Researcher: The target is a GATA-type domain-containing protein from Physalacriaceae: MTEYPSLFTDSEMQKWGLECGIGWEGLIRQICDELKGKDVAFTQIKEIFGKLRIYVGKADRETRRYLEDMEKKSGKVCEKCGRTGDLAVSNGWLFATCEECAKERGREFRWLEDVQKEQSR

The starting antibody Fv, numbered sequentially along each chain, is: VH: QVQLVQSGAEVKKPGSSVKVSCKASGYTFPFSMISWVRQAPGQGLEYLGYIFPLVDVVNYNDKFKGRVTITADKSTSTAYMELSSLRSEDTAVYYCARREGSRSSMEEEVWGQGTMVTVSS VL: DVVMTQSPLSLPVTLGQPASISCRSSQSLLDSDGNTNLYWFQQRPGQSPRRLIYKVSNRDSGVPDRFSGSGSGTDFTLKISRVEAEDVGVYYCMQDFQVPFTFGQGTKLEIK

Folding the sequences together gives this model.
Amino acid sequence: MTEYPSLFTDSEMQKWGLECGIGWEGLIRQICDELKGKDVAFTQIKEIFGKLRIYVGKADRETRRYLEDMEKKSGKVCEKCGRTGDLAVSNGWLFATCEECAKERGREFRWLEDVQKEQSR
Amino acid sequence: QVQLVQSGAEVKKPGSSVKVSCKASGYTFPFSMISWVRQAPGQGLEYLGYIFPLVDVVNYNDKFKGRVTITADKSTSTAYMELSSLRSEDTAVYYCARREGSRSSMEEEVWGQGTMVTVSS
Amino acid sequence: DVVMTQSPLSLPVTLGQPASISCRSSQSLLDSDGNTNLYWFQQRPGQSPRRLIYKVSNRDSGVPDRFSGSGSGTDFTLKISRVEAEDVGVYYCMQDFQVPFTFGQGTKLEIK
Repeated sequence: MTEYPSLFTDSEMQKWGLECGIGWEGLIRQICDELKGKDVAFTQIKEIFGKLRIYVGKADRETRRYLEDMEKKSGKVCEKCGRTGDLAVSNGWLFATCEECAKERGREFRWLEDVQKEQSR
Repeated sequence: QVQLVQSGAEVKKPGSSVKVSCKASGYTFPFSMISWVRQAPGQGLEYLGYIFPLVDVVNYNDKFKGRVTITADKSTSTAYMELSSLRSEDTAVYYCARREGSRSSMEEEVWGQGTMVTVSS
Repeated sequence: DVVMTQSPLSLPVTLGQPASISCRSSQSLLDSDGNTNLYWFQQRPGQSPRRLIYKVSNRDSGVPDRFSGSGSGTDFTLKISRVEAEDVGVYYCMQDFQVPFTFGQGTKLEIK
């Protein structure tokens, strides 16, 4: 946050900070580097259903498309450790995880893609 | 602000089906899980299943052996629960409930008003 | 399935006195993130259930501070420090550690 002062000027964003797992820190830094120097400020950054959800004030169409693409990409990045992962379902929750971190939870899980394939039959 | 409004009471014969609707307002519908819970007269609460509308993934309590179908219509912000092959023991109040899609914060859980389904010969 | 067992099932209480409800799960509800997946619900007569406590001890918004939750592992307690007339109803513990989500049998709280 302190490395990108113009992006983090919003008072609610400063109050709550990042509302997601630390494994996405690298991804968030990549987003900040892309937006550095643009007239954009984050109002909220959080996890919803295993993906990043990024809210901004004013932004042009190109910036909004970039953020949407990065939100989609976050589903392939382990929220816990930052390694390559995928969306998984466990006990009524969706989360982005690598296989190692999913196993460390000590709960049964299923890959979202597998569940969706099974349910489309 | 957040509201779940369910369809009205139903009287059904054994062997028929019932479909209960749950209309959501006051939040972005696909970004929350909708659960279904029932309560037989004078009895406790029993979980039926859930849906993640964003990704159209469902889970069912195996007790019902495929008699339950849970769906969502994102265009109308409405979830549905259909119970088939009705028996007298399915007589209950059926509730829908919203749980937030974010694991990083806990928002208020909101319940529908309930729908009485009476199964009698 | 995780079995949730409440005690007592019927709880008559004198107005202004404390009340205590126990819940035991058939297995630990502690996950690898350090969260214990135990919740308390209140259902007033004729109303839908309302969540009071999430993750053992956290009160939902608008829940009076006379309600408190405690416990760990498999043993949990809901306490009401001073029962008021509006507290009449049925109280349920619930787990979302493992599907299917399961509730305790309920504890009916009544004023003597």

Modeller: Nothing here is measured; all structures and effects on binding are computed predictions.

Researcher: How does heavy L54F affect the favourability of binding?

Modeller: It is predicted to go down. The leucine rests against target F49, while the mutant has no reliable bound structure. The ring may be too bulky, so leucine stays.

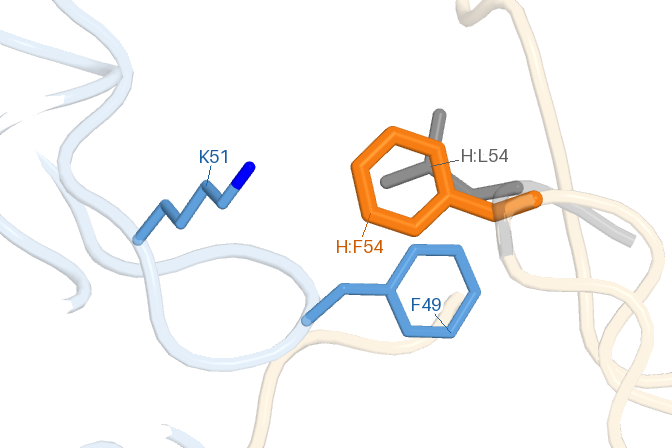
Heavy L54F near target F49 and K51, with the old side chain gray, the new one orange and target residues blue. Each close-up shows one of several predicted models, with close polar atoms joined by dashes; some don't hold up in repeat predictions, and the text doesn't count them.

Researcher: Is the mutant with heavy F52Y, L54I, V58L and S104G a better binder?

Modeller: No, it is predicted to be far worse. The original residues reach target E19, F49, G92 to L94 and Q119. The mutant cannot be placed with confidence, and no single substitution can be blamed.

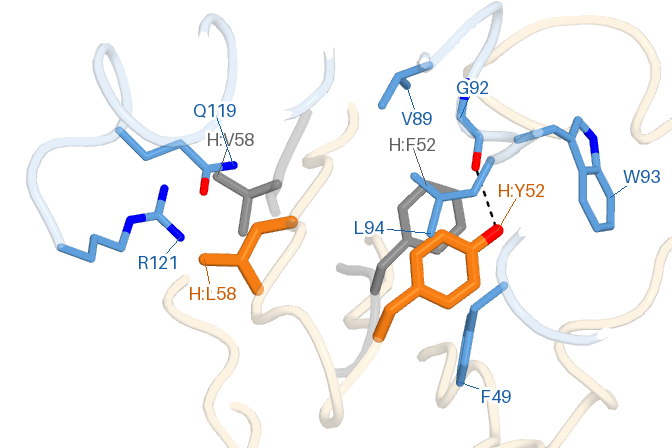
Heavy F52Y and V58L with target F49, G92, W93, L94 and Q119.

Researcher: Heavy F31D: tighter, looser or the same?

Modeller: Tighter, by prediction, and it becomes the working design. Phenylalanine lies against target I48 and R53. Aspartate keeps the first contact and forms a salt bridge with the arginine. That charge pairing probably outweighs a lost backbone hydrogen bond from light V99 to target N91.

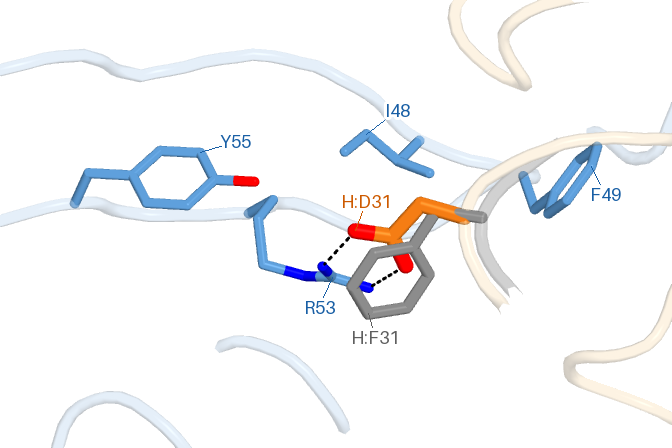
Heavy F31D with target I48, F49, R53 and Y55.

Researcher: What is your verdict on heavy S105W?

Modeller: Unfavourable; predicted binding falls. Serine grazes target E19 and K46, and tryptophan only E19. The large ring finds no real packing, though such faint contacts do not explain the loss.

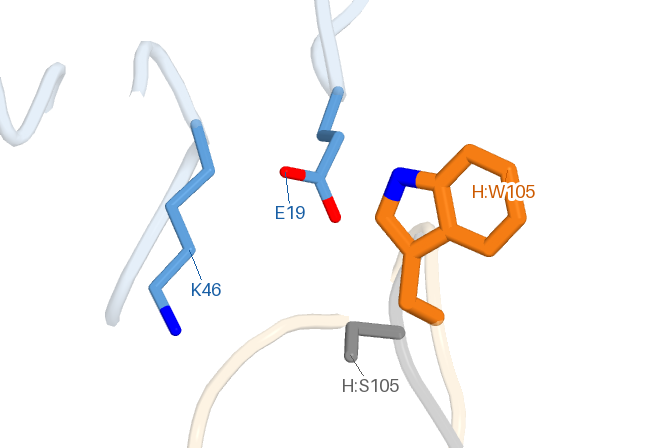
Heavy S105W with target E19 and K46.

Researcher: What happens to binding with heavy D31F and V58L plus light D96L and F97H?

Modeller: It is predicted to drop sharply. Heavy F31 gives up the salt bridge to target R53, light L96 loses a backbone hydrogen bond to target N91, and light H97 lets go of target R107. Heavy L58 adds packing against target Q119, but the combined losses seem to dominate.

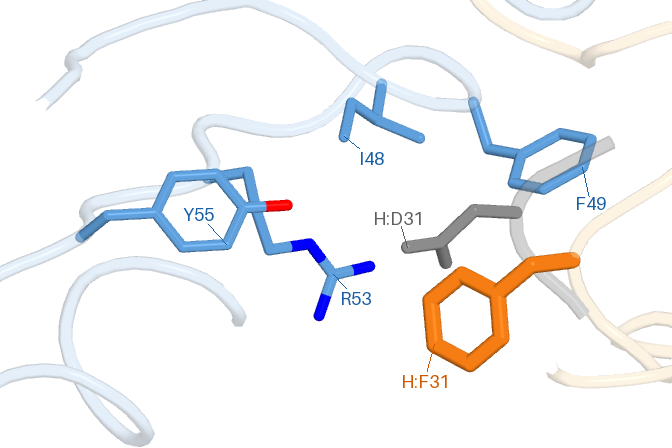
Heavy D31F with target I48, F49, R53 and Y55.

Researcher: Is heavy F52I predicted to be the better binder?

Modeller: Yes, and it joins the working design. Phenylalanine touches target F49, G92, W93 and L94, whereas isoleucine keeps only F49 and G92. The contacts alone do not explain the gain; a smaller aliphatic side chain may fit more comfortably.

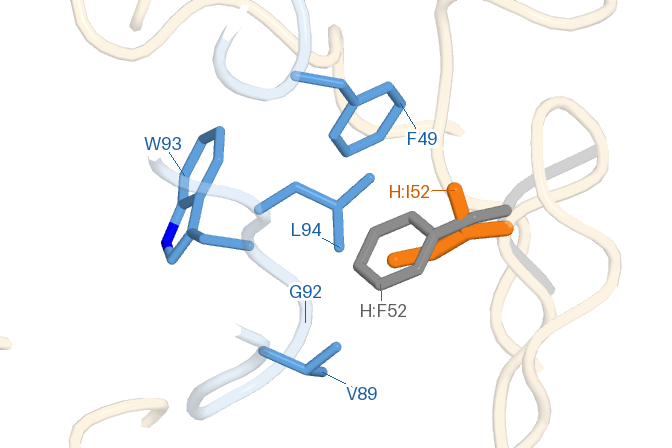
Heavy F52I with target F49, G92, W93 and L94.

Researcher: Tighter, looser or the same for heavy S32R and R99L with light D96E and V99G?

Modeller: Much looser, as modelled. Heavy R32 brings a positive charge close to target K46, and heavy L99 loses the arginine's packing on target W93. Light E96 shifts its backbone hydrogen bond from target N91 to W93, while light position 99 stays marginal. Repulsion and lost packing are plausible causes, but neither is isolated.

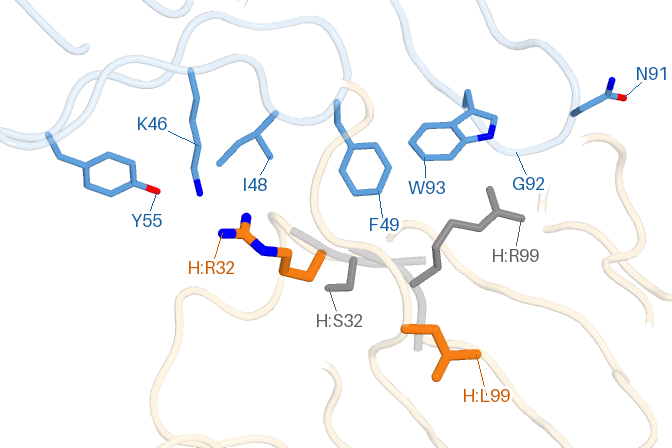
Heavy R99L and S32R with target K46, F49, N91 and W93.

Researcher: How would you judge heavy E100D?

Modeller: Neutral; predicted binding is flat, so the working design keeps glutamate. The shorter aspartate loses a salt bridge to target K46 and only brushes target W93, suggesting that this bridge contributes little overall.

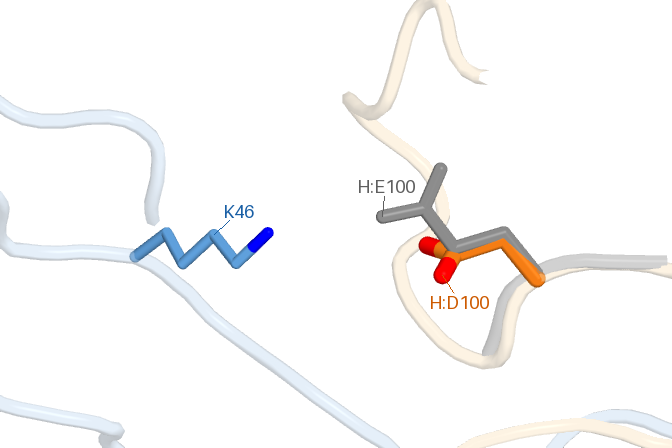
Heavy E100D with target K46.

Researcher: How does light F101P affect binding?

Modeller: It is computed to become less favourable. Phenylalanine sits against target N91, while proline makes no lasting contact. Light V99 picks up packing there, apparently too little to replace the ring.

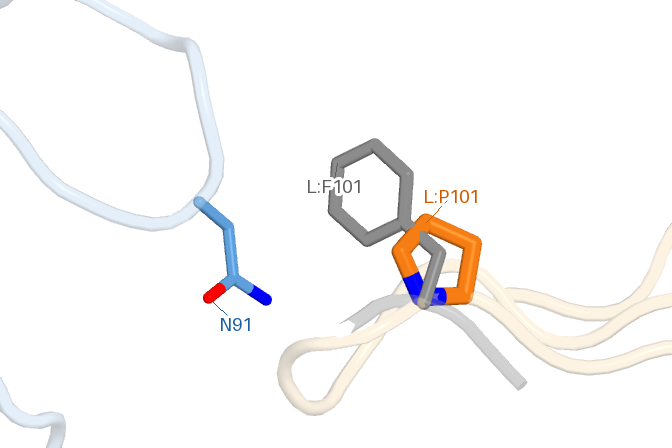
Light F101P with target N91.

Researcher: Does heavy I52L make a better binder?

Modeller: No, it is predicted comparable, and isoleucine stays. Leucine keeps target F49 and trades G92 for L94. This patch seems to accept either branched hydrophobic shape.

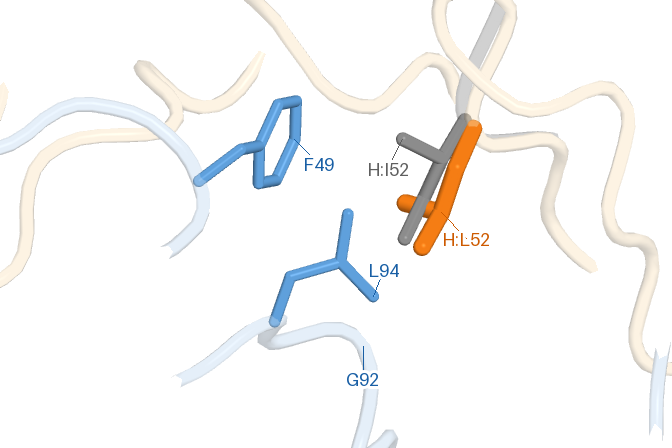
Heavy I52L with target F49, G92 and L94.

Researcher: Is binding tighter, looser or unchanged with heavy I52Y, V58N and S102W plus light N37D?

Modeller: Far looser, by prediction. In the working design, those heavy residues engage target F49, G92, Q119 and the E47 backbone, and light N37 skims target R107. The mutant has no trustworthy placement, so crowding by the new aromatic rings is only a guess.

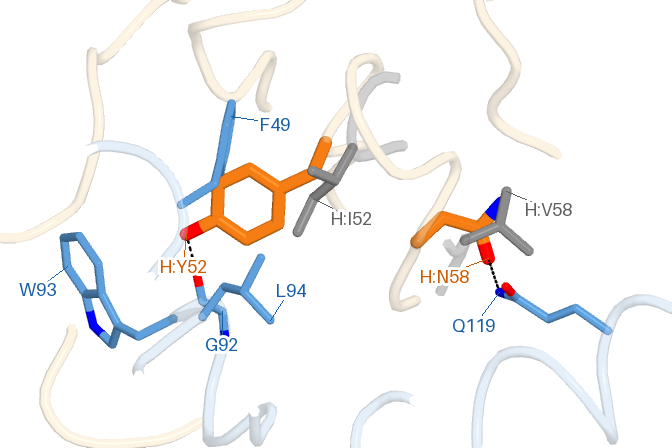
Heavy I52Y and V58N with target F49, G92, L94 and Q119.

Researcher: What verdict does heavy V55N get?

Modeller: Unfavourable; modelled binding goes down. Asparagine retains valine's contacts with target L94 and L112 and its backbone hydrogen bond to Q116, but a polar amide probably suits those leucines less well. Contacts also shift elsewhere: heavy V57 leaves target V115, and light D31 loses its salt bridge to target R107.

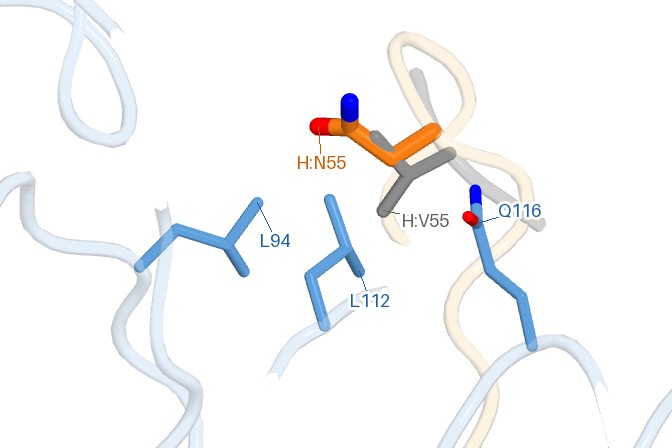
Heavy V55N with target L94, L112 and Q116.

Researcher: How does favourability change with heavy P30T, I52L and E100D plus light Q98K?

Modeller: It is predicted to rise, and all four enter the working design. Heavy L52 adds target L94 to its F49 and G92 contacts, while heavy D100 drops the bridge to target K46. Heavy T30, like proline, only grazes target F49. At light position 98, a faint contact moves from target N91 to E108, whose charge might suit lysine. Heavy I52L and E100D are each neutral alone, so the gain presumably comes from the other substitutions or the combination.

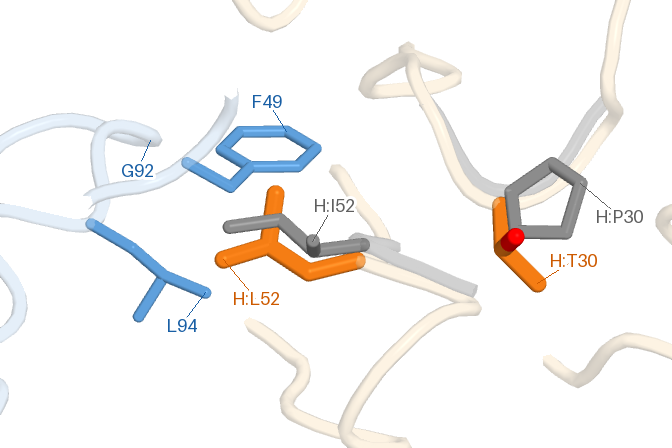
Heavy I52L and P30T with target F49, G92 and L94.

Researcher: Is the mutant with heavy D31Y, V57S and E107D plus light F101Y the better binder?

Modeller: No, it is predicted much worse. Heavy Y31 packs and hydrogen-bonds with target R53 but cannot pair charges, and heavy S57 loses firm contact with target V115. Light Y101 swaps packing on target N91 for a hydrogen bond to its backbone. Heavy position 107 has no stable contact either way. The losses may well be shared among the substitutions.

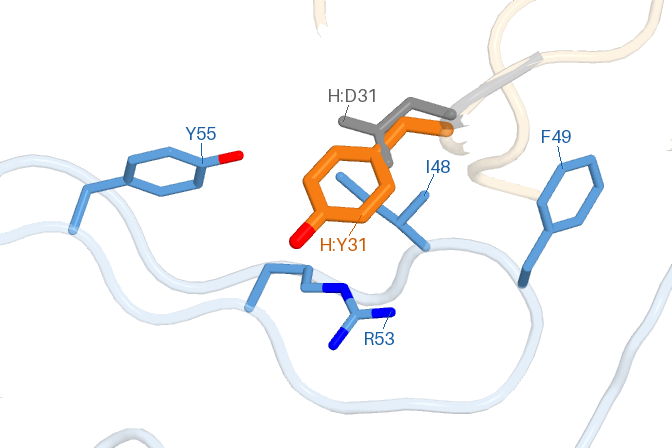
Heavy D31Y with target I48, F49, R53 and Y55.

Researcher: Heavy R103Y and S104R with light S32D and F97Y: tighter, looser or the same?

Modeller: About the same in the prediction, so the working design stands. Heavy Y103 stays against target W93, while the salt bridges to target E47 and E79 pass to heavy R104, which loses serine's hydrogen bond to the target E19 backbone. Light D32 adds bridges to target K80, R105 and R107, and light Y97 keeps hold of R107. The cost of stripping water from the charges may offset the extra pairs.

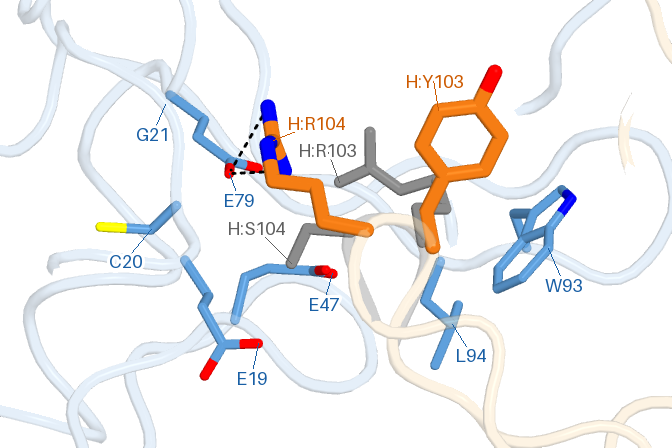
Heavy R103Y and S104R with target E19, C20, E47, E79 and W93.

Researcher: Which design is best overall?

Modeller: The one with heavy P30T, F31D, F52L and E100D and light Q98K, predicted to bind far better than the start: VH: QVQLVQSGAEVKKPGSSVKVSCKASGYTFTDSMISWVRQAPGQGLEYLGYILPLVDVVNYNDKFKGRVTITADKSTSTAYMELSSLRSEDTAVYYCARRDGSRSSMEEEVWGQGTMVTVSS VL: DVVMTQSPLSLPVTLGQPASISCRSSQSLLDSDGNTNLYWFQQRPGQSPRRLIYKVSNRDSGVPDRFSGSGSGTDFTLKISRVEAEDVGVYYCMQDFKVPFTFGQGTKLEIK

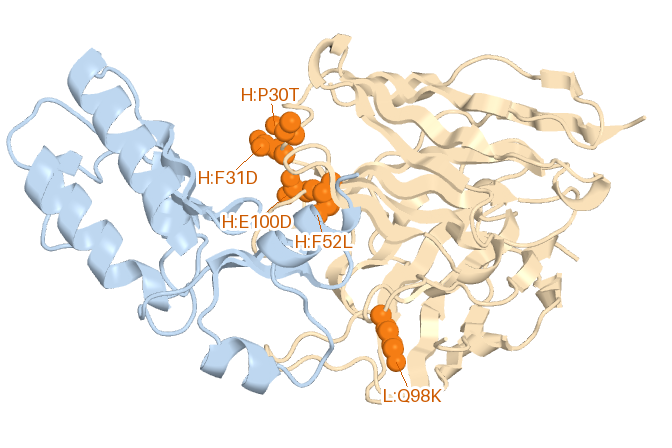
The final complex, with the target pale blue, the binder pale orange and side chains that differ from the start as orange spheres.

Researcher: What does this target want from a binder?

Modeller: The predictions favour aspartate at heavy 31, facing target R53, and modest aliphatic side chains across target F49, L94, L112 and V115: isoleucine or leucine at heavy 52, leucine at 54, and valine at 55 and probably 57. They also favour light F101 against target N91.

In the modelled interface, heavy Y50 and R99 hold the target's N91 to W93 stretch, heavy G101 and S102 bond to its backbone at F49 and E47, and light F97 lies against its R107, though no single substitution tests these. An arginine at heavy 103 or 104 can meet target E47 and E79.

The predictions argue against phenylalanine at heavy 52 or 54, asparagine at heavy 55, tryptophan at heavy 105, proline at light 101 and, less certainly, positive charge beside target K46. Extra contacts or salt bridges alone do not ensure tighter predicted binding.